# Reading a Greasy Patch Ringed by Charge: Binder Design Against a LuxR Family Protein

How does a small protein hold a surface that is oily in the middle and charged around the edge? The target is a regulatory LuxR family protein from Sedimentibacter, a family of bacterial transcription regulators. Its site presents methionine, phenylalanine, leucine and isoleucine side chains near the start of the chain, with lysines, arginines, acids and a histidine close by. A binder must cover the oily part while finding suitable partners for the charges.

All structures and binding changes here come from a computer model of the interfaces; none has been measured.

Target sequence: MFDKLKKILIPDKNNSEEVDEGQITGMREPDIDSERLERVSRLTPREYQLYLLLLEGYSLRECADRLNVKYPTANTHMTSMYKKLEIKTRAELIIKYRDIRNH

Starting minibinder sequence: SNFLTKKEEKVVKSFVSRFSKILKEYKKTKKLIKKLKKSKKDNKKKLRDASDRLDYYRGRLLDLLDEIEDALENNKKMAEVTFKFLHKRLMKAQ

Computed backbone of the complex, before any changes:
Amino acid sequence: MFDKLKKILIPDKNNSEEVDEGQITGMREPDIDSERLERVSRLTPREYQLYLLLLEGYSLRECADRLNVKYPTANTHMTSMYKKLEIKTRAELIIKYRDIRNH
Amino acid sequence: SNFLTKKEEKVVKSFVSRFSKILKEYKKTKKLIKKLKKSKKDNKKKLRDASDRLDYYRGRLLDLLDEIEDALENNKKMAEVTFKFLHKRLMKAQ
């Protein structure tokens, strides 16, 4: 049900061309896959497991269950991971890191 | 099944209010980006800052949707009512 609202908010890489009028000026990150890969390489094993699960679409509570930790512990790992990845939200994780996961 | 209790209605209104407050900032930021893109001035820093702000508010909206979905997991009627209000507001913000 709420997945429909989430899809409206998250730009789909496959659909990016339907409304591209060249309106995003200066938005090109210089480069940056290498910087993002380096940030991912600094994650602890627990943070990396959480990173992969969140990118697959699991909620934080589902991640906590799959990692066999309490929800506050999963939240602490998520907060630490966000800091290392230089993001503040789940949307930023998906937008900036979905293309480089598993690397 | 066709109506919400007073307590349930208060919870739904609280979620809708919280979503609407963040959506207002998201929409204002989208308008700013559109305005900066139409300007011929060099707005690279301002566009970068506005784009980061838009991603921030988008993230807050997505996190709130996860919270609402989890909170209303076992109450289909509250979830349907909340969804209809949020969907209407989100469509108007596009």
């Amino acid at each position: 049900m709420f997945d429909k609202l989430k899809k409206i908010l998250i730009p789909d890489k496959n659909n990016s061309e339907e409304v591209d009028e060249g309106q995003i000026t200066g938005m090109r990150e210089p480069d940056i896959d290498s910087e993002r890969l380096e940030r991912v390489s600094r994650l602890t094993p627990r943070e990396y497991q959480l990173y992969l699960l969140l990118l697959e679409g699991y909620s934080l509570r589902e991640c906590a269950d799959r990692l066999n930790v309490k929800y506050p512990t999963a939240n602490t790992h998520m907060t630490s991971m966000y800091k290392k990845l230089e993001i503040k939200t789940r949307a930023e994780l998906i937008i900036k890191y979905r293309d480089i996961r598993n690397h | 099944s066709n109506f919400l209790t007073k307590k349930e209605e208060k919870v739904v209104k609280s979620f809708v209010s919280r979503f609407s407050k963040i959506l207002k900032e998201y929409k204002k930021t989208k308008k700013l980006i559109k305005k900066l893109k139409k300007s011929k001035k060099d707005n690279k820093k301002k566009l970068r800052d506005a784009s980061d702000r838009l991603d921030y508010y988008r993230g807050r909206l997505l996190d709130l949707l996860d919270e609402i979905e989890d909170a209303l997991e076992n109450n289909k009627k509250m979830a349907e009512v909340t969804f209809k209000f949020l969907h209407k507001r989100l469509m108007k913000a596009q």

The binder has three helices, and helices 2 and 3 supply most of its interface. On the target, M1, F2, L5, I8 and L9 form the oily strip, while K6, R42, R46 and K84 are among the nearby positive charges. Each variant below is built on the best design so far, which changes only when a variant improves on it.

## 1. R58S/E80Y/F83L

What happens when helix 2 swaps an arginine for a small serine, while helix 3 trades an acid for an aromatic and an aromatic for leucine?

Prediction: predicted affinity decreases, so the starting design stays. There, R58 hydrogen-bonds to the backbone of target L9 and packs against L9, P11, A91 and I95. E80 touches M1, and F83 covers M1, F2, K4 and L5. The variant has no reliably modelled pose, so its new contacts are unknown. Lost bulk at 58 and 83 may contribute, but the three substitutions cannot be separated.

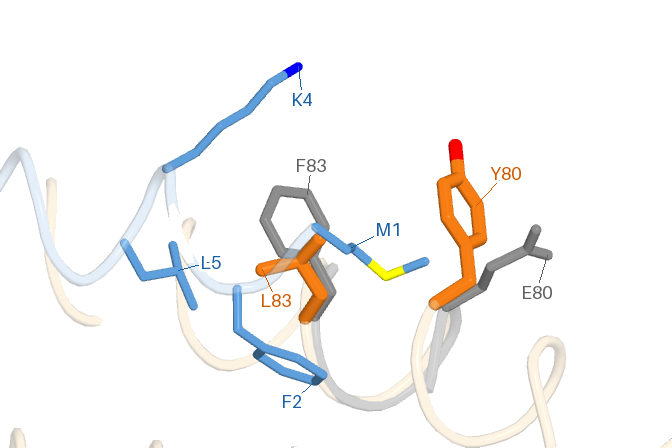
F83L and E80Y near target residues M1, F2, K4 and L5, with the variant laid onto the earlier pose; old side chains are gray, new ones orange and target residues blue. The close-ups each come from a single predicted structure, whose polar contacts are dashed; the text goes by what most predictions agree on, which may be fewer bonds.

## 2. L47K/L61M/L62V

Can helix 2 accept a lysine at 47, a flexible methionine at 61 and a shorter valine at 62?

Prediction: predicted affinity stays about the same, and the starting design is kept. L47 has no steady target contact, and neither does K47. M61 still packs on L9, as L61 did. V62 keeps L9 and I10 but loses K6 and A91, plausibly because valine is shorter. Elsewhere, D55 gains I95 and Y56 gains T89, while R58 loses P11.

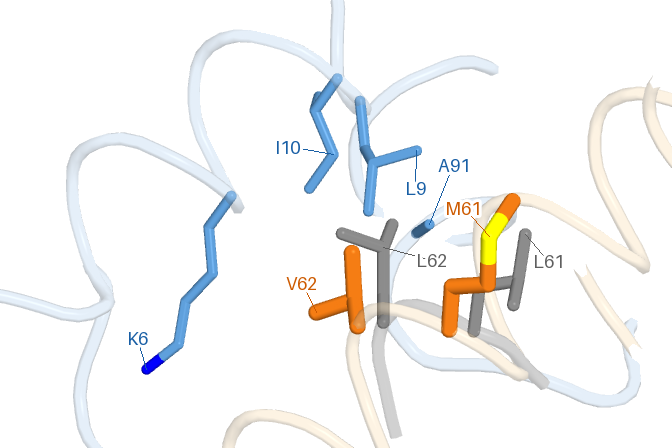
L62V and L61M near target residues K6, L9, I10 and A91.

## 3. L47A/R58K/E80Q

Is positive charge enough at 58? This variant tests lysine there, alongside alanine at 47 in helix 2 and neutral glutamine at 80 in helix 3.

Prediction: predicted affinity decreases, and the best design so far is unchanged. R58 originally combines its hydrogen bond to L9's backbone with packing on L9, P11, A91 and I95; E80 rests on M1, and L47 touches nothing steadily. The model gives no dependable placement for the variant. Lysine keeps the charge but not arginine's larger hydrogen-bonding group, which may matter, though the companion substitutions leave that open.

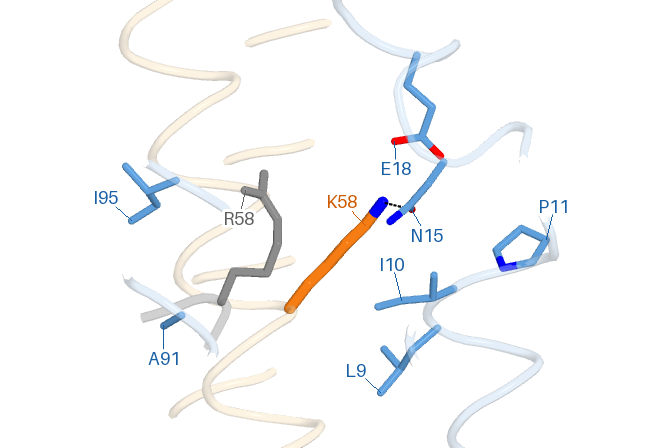
R58K near target residues L9, I10, P11, N15, E18, A91 and I95.

## 4. N43D/L65I

What if a loop asparagine becomes acidic and a helix 2 leucine becomes isoleucine, its branched isomer?

Prediction: predicted affinity is essentially unchanged, so neither substitution is carried forward. Position 43 lacks a steady target contact before and after. L65 packs on L5 and K6; I65 keeps both and adds F2, consistent with one oily side chain replacing another. D63 also gains a hydrogen bond to R90's backbone, while R58 loses P11 and T82 loses F2.

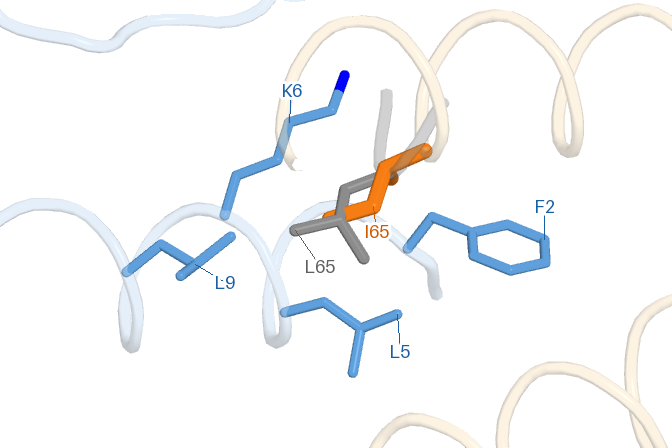
L65I near target residues F2, L5, K6 and L9.

## 5. Y26W/A79Q/L90F

Would larger side chains help? Here tryptophan replaces tyrosine in helix 1, while helix 3 takes glutamine for alanine at 79 and phenylalanine for leucine at 90.

Prediction: predicted affinity decreases; the starting design remains the one to beat. Y26 makes only slight contact with L9, A79 sits against M1 and F2, and L90 packs on L5, I8 and L9. No trustworthy pose emerges for the variant. The added bulk may fit poorly, but the model does not reveal which substitution is responsible.

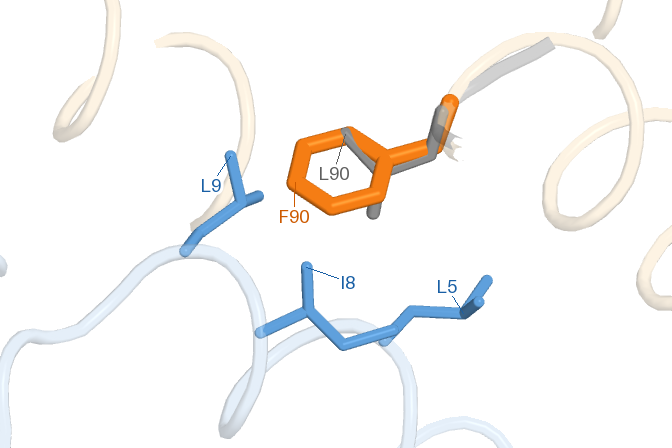
L90F near target residues L5, I8 and L9, with the variant laid onto the earlier pose.

## 6. E69V/A79V

Should the binder become oilier beside F2, with valine replacing both a helix 2 glutamate and a helix 3 alanine?

Prediction: predicted affinity decreases, and the variant is set aside. E69 packs on F2 and pairs with K6, although it also lies near the like-charged D3. A79 packs on M1 and F2. The variant's placement is too uncertain to show replacement contacts. Extra size at 79 is one possible problem, but the simultaneous loss of E69's charge prevents a clear assignment.

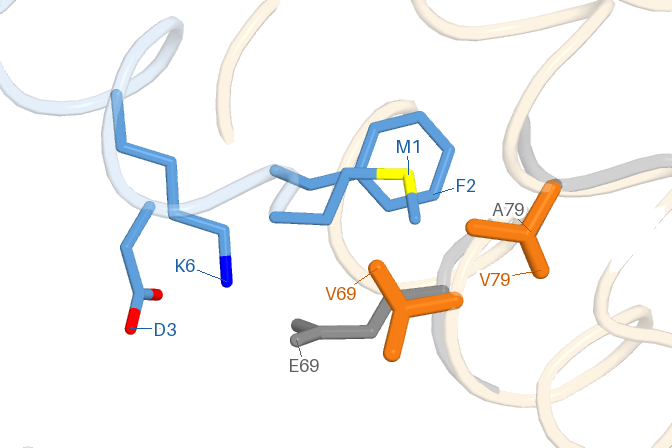
E69V and A79V near target residues M1, F2, D3 and K6, with the variant laid onto the earlier pose.

## 7. T5S

Does removing one methyl group from a loop threonine matter?

Prediction: predicted affinity remains about the same, and T5 stays. Neither T5 nor S5 steadily touches the target, yet the modelled pose shifts. D55 gains packing on I94 and L62 gains R90, while R58 comes near the like-charged R98. These contacts do not explain the flat outcome beyond showing that position 5 has no direct role.

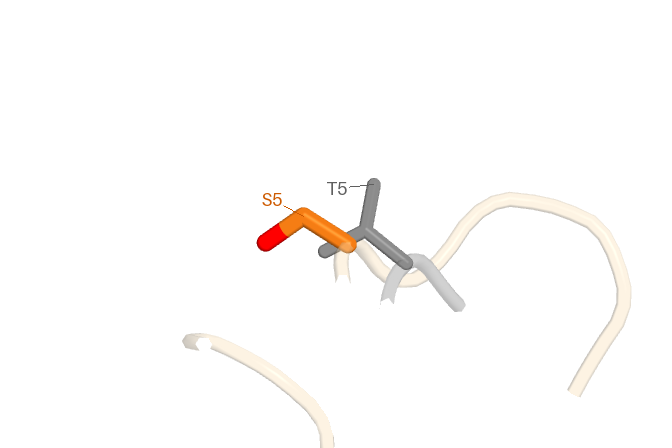
T5S, with the old binder laid onto the new pose and no target residue close enough to be drawn.

## 8. F3S/L23A/L62M

Can two positions away from the target shrink, serine in a loop and alanine in helix 1, while position 62 gains a long, flexible methionine?

Prediction: predicted affinity increases, and all three substitutions enter the best design so far. Positions 3 and 23 have no steady target contact in either version. L62 packs on K6, L9, I10 and A91; M62 keeps the first three and exchanges A91 for T73. The pose shifts, bringing R48 and D52 against R42, with R48 facing a like charge. Methionine's reach may help, but this variant alone does not isolate it.

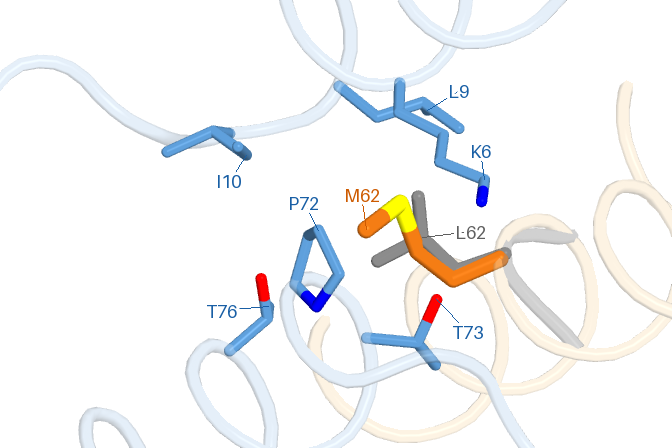
L62M near target residues K6, L9, I10, P72, T73 and T76, with the old binder laid onto the new pose.

## 9. L47F/R48L

What if two neighbours in helix 2 both become oily, with phenylalanine at 47 and leucine at 48?

Prediction: predicted affinity decreases sharply, so the design carrying M62 stays. L47 has no steady contact, whereas R48 packs on R42 despite the matching charges. The variant yields no pose firm enough to interpret. Losing a charged side chain at this polar edge may hurt, but L47F could also contribute.

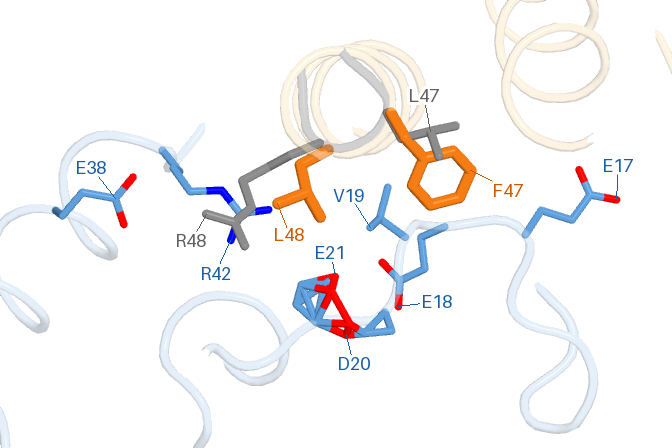
R48L and L47F near target residues E17, E18, V19, D20, E21, E38 and R42, with the variant laid onto the earlier pose.

## 10. S17K

Is a new positive charge in helix 1 harmless if it sits away from the target?

Prediction: predicted affinity decreases strongly, and S17 is retained. Neither serine nor lysine makes a steady target contact. Still, D52 loses both its packing and its salt bridge with R42, and D55 no longer lies near the like-charged E47. The lost charge pairing fits the drop, but the contacts do not show how K17 causes it.

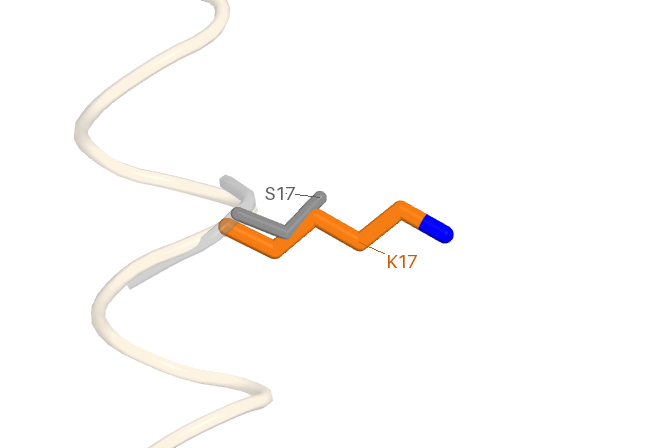
S17K, with no target residue close enough to be drawn.

## 11. D63E

Aspartate and glutamate carry the same charge. Does the slightly longer side chain work at 63 in helix 2?

Prediction: predicted affinity falls a long way, so D63 stays. D63 forms a salt bridge with R46 and a hydrogen bond to H77. E63 loses both and only grazes Y82, K88 and T89 in a shifted pose. R48 and D52 also leave R42, while Y56 gains K88. The extra length probably suits this site poorly, even with the charge preserved.

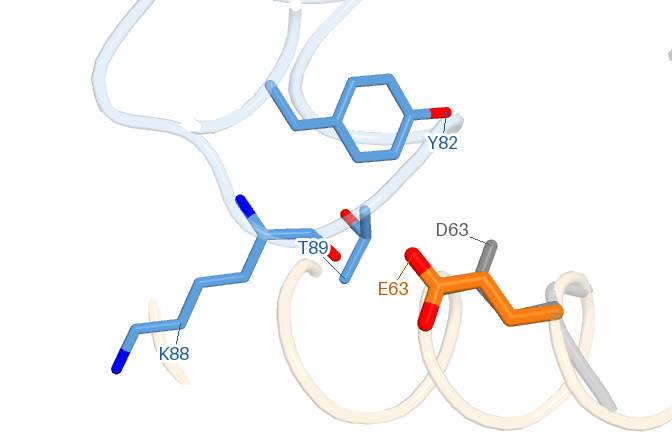
D63E near target residues Y82, K88 and T89, with the old binder laid onto the new pose.

## 12. Y26L/L65W

What follows from removing an aromatic in helix 1 and adding a much larger one in helix 2?

Prediction: predicted affinity decreases by a large margin, and the best design so far holds. Y26 packs on L9; L65 packs on L5 and K6. With the variant's pose unresolved, their replacements cannot be read. Tryptophan may be too bulky at 65, though losing tyrosine at 26 could matter as well.

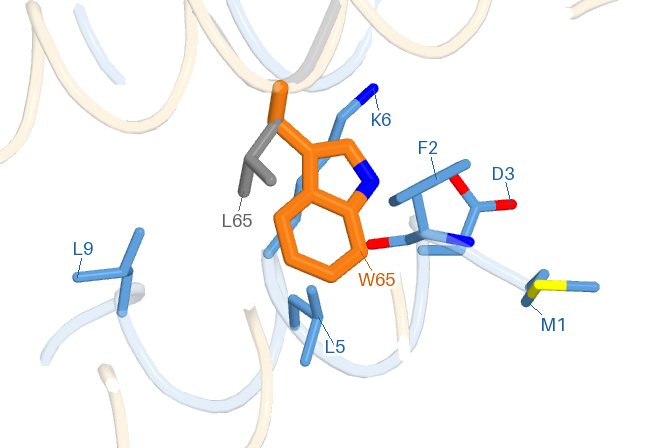
L65W near target residues M1, F2, D3, L5, K6 and L9, with the variant laid onto the earlier pose.

## 13. M62L

With S3 and A23 left in place, what does returning position 62 to leucine do?

Prediction: predicted affinity decreases sharply, so M62 stays. M62 packs on K6, L9, I10 and T73; L62 keeps all but T73. The pose shifts, and R48 and D52 lose R42. This single substitution isolates methionine's value in this background, and its longer side chain plausibly explains the contact with T73.

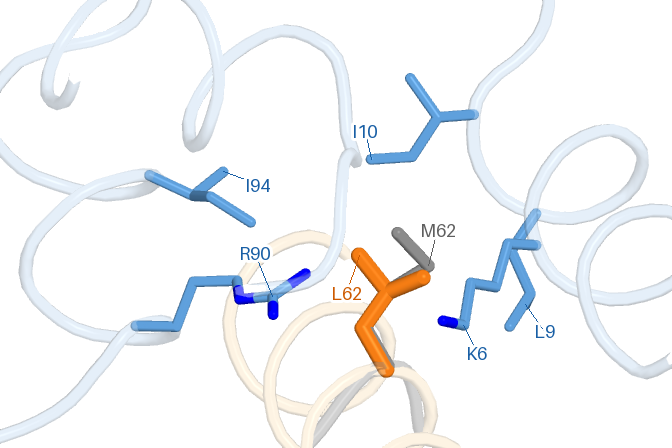
M62L near target residues K6, L9, I10, R90 and I94, with the old binder laid onto the new pose.

## 14. L65I

Isoleucine returns at 65, now alone and beside M62. Does the new background change its effect?

Prediction: predicted affinity increases, and I65 joins the best design so far. L65 contacts L5 and K6; I65 holds both and adds F2. E69 loses its salt bridge with K6, so the gain comes despite one fewer charge pair. The added oily contact is a reasonable explanation.

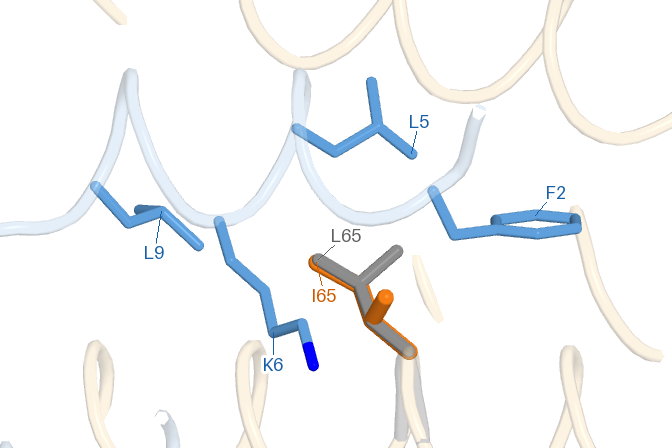
L65I near target residues F2, L5, K6 and L9.

## 15. L61F

Could an aromatic ring at 61 in helix 2 cover the oily strip better than leucine?

Prediction: predicted affinity drops heavily, and L61 remains. Both side chains pack on L9, but the pose shifts with phenylalanine. Y26 loses L9, D55 loses its hydrogen bond to S80, and Y56 loses P45. The larger ring probably disturbs the surrounding fit.

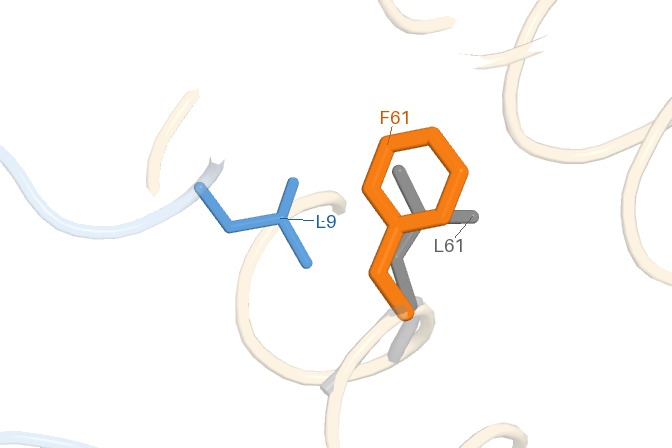
L61F near target residue L9, with the old binder laid onto the new pose.

## 16. R48L/Q94I

Leucine is tried again at 48 in helix 2, now with isoleucine replacing a polar glutamine in the loop at 94. Is this edge ready for more oil?

Prediction: predicted affinity decreases greatly, so both original residues stay. R48 now forms a salt bridge with E38 while packing on the like-charged R42, and Q94 packs on I8. The variant lacks a clear pose. Leucine cannot supply R48's charge, a likely cost, but Q94I may share responsibility.

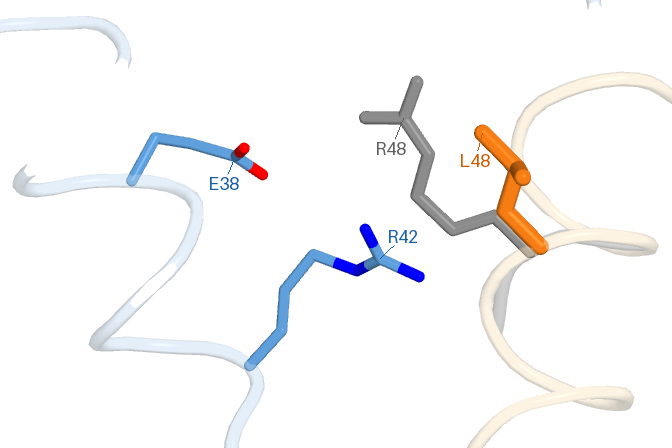
R48L near target residues E38 and R42, with the variant laid onto the earlier pose.

## 17. M62K/D63Y/L90F

What if helix 2 exchanges methionine for lysine and aspartate for tyrosine, while helix 3 takes phenylalanine at 90?

Prediction: predicted affinity decreases severely, and none of the three is kept. M62 packs on K6, L9, T73 and T76; D63 pairs with R46 and hydrogen-bonds to H77; L90 packs on L5, I8 and L9. The new arrangement cannot be modelled with assurance. K62 would put positive charge near K6, a plausible problem, but the individual effects remain unseparated.

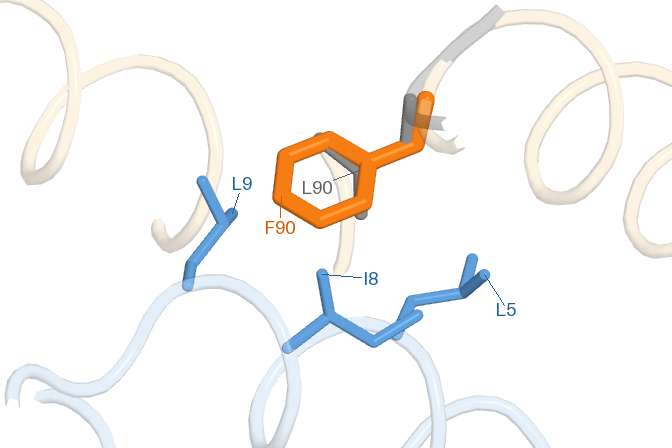
L90F near target residues L5, I8 and L9, with the variant laid onto the earlier pose.

## 18. H87N/M91F

Can helix 3 use a smaller polar residue at 87 and an aromatic at 91?

Prediction: predicted affinity decreases, leaving the best design so far intact. N87 still packs on L5, as H87 did. M91 merely brushes I8, whereas F91 packs on it, but Q94 loses its own contact there. The exchange suggests that one added oily contact does not guarantee a better interface.

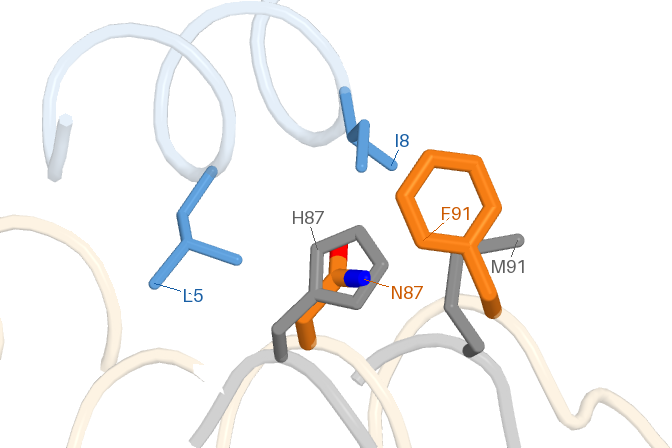
H87N and M91F near target residues L5 and I8.

## 19. N43D/R60E

What if a loop asparagine becomes acidic and a helix 2 arginine reverses its charge?

Prediction: predicted affinity increases, and both substitutions are adopted. Neither position has a steady target contact before or after, and no other contact changes. The interface therefore offers no explanation, and the benefit cannot be assigned to either substitution.

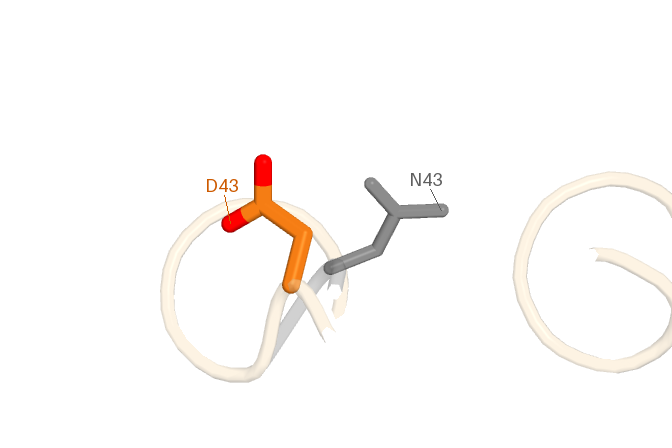
N43D, with no target residue close enough to be drawn.

## What this target wants from a binder

The last variant is the overall best. It combines F3S, L23A, N43D, R60E, L62M and L65I, with a large predicted gain over the start.

Final design sequence: SNSLTKKEEKVVKSFVSRFSKIAKEYKKTKKLIKKLKKSKKDDKKKLRDASDRLDYYRGELMDLIDEIEDALENNKKMAEVTFKFLHKRLMKAQ

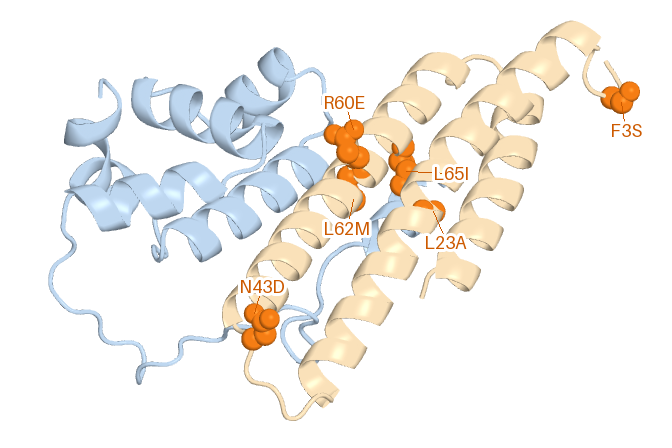
The whole final complex, with the target pale blue, the binder pale orange and the side chains that differ from the start shown as orange spheres.

The predictions favor well-fitted oily side chains over the strip from M1 to L9. M62 is the clearest choice: returning it to leucine hurts. I65 helps when added alone beside M62, though its earlier pairing with N43D was neutral. Leucine suits 61; methionine was tolerated there in a combined variant, but phenylalanine alone was harmful. F83 and L90 cover much of the strip, and replacements there failed only in company, so their separate importance is less certain.

Around that strip, charge needs the right partner and length. D63 suits R46 and H77, and even glutamate is a poor substitute. D52 pairs with R42, D55 with K84, and D66 with K6, although none of these three acids was itself varied. Keeping arginine at 58 and 48 is prudent: the replacements tried did worse, but always alongside other substitutions.

The predictions also advise against lysine at 17, despite its lack of direct contact. They urge caution with larger residues at 79 and with changes to Y26, where the evidence is mixed with other edits. Finally, the joint gain from N43D and R60E shows that residues outside the interface can matter even when contacts cannot say why.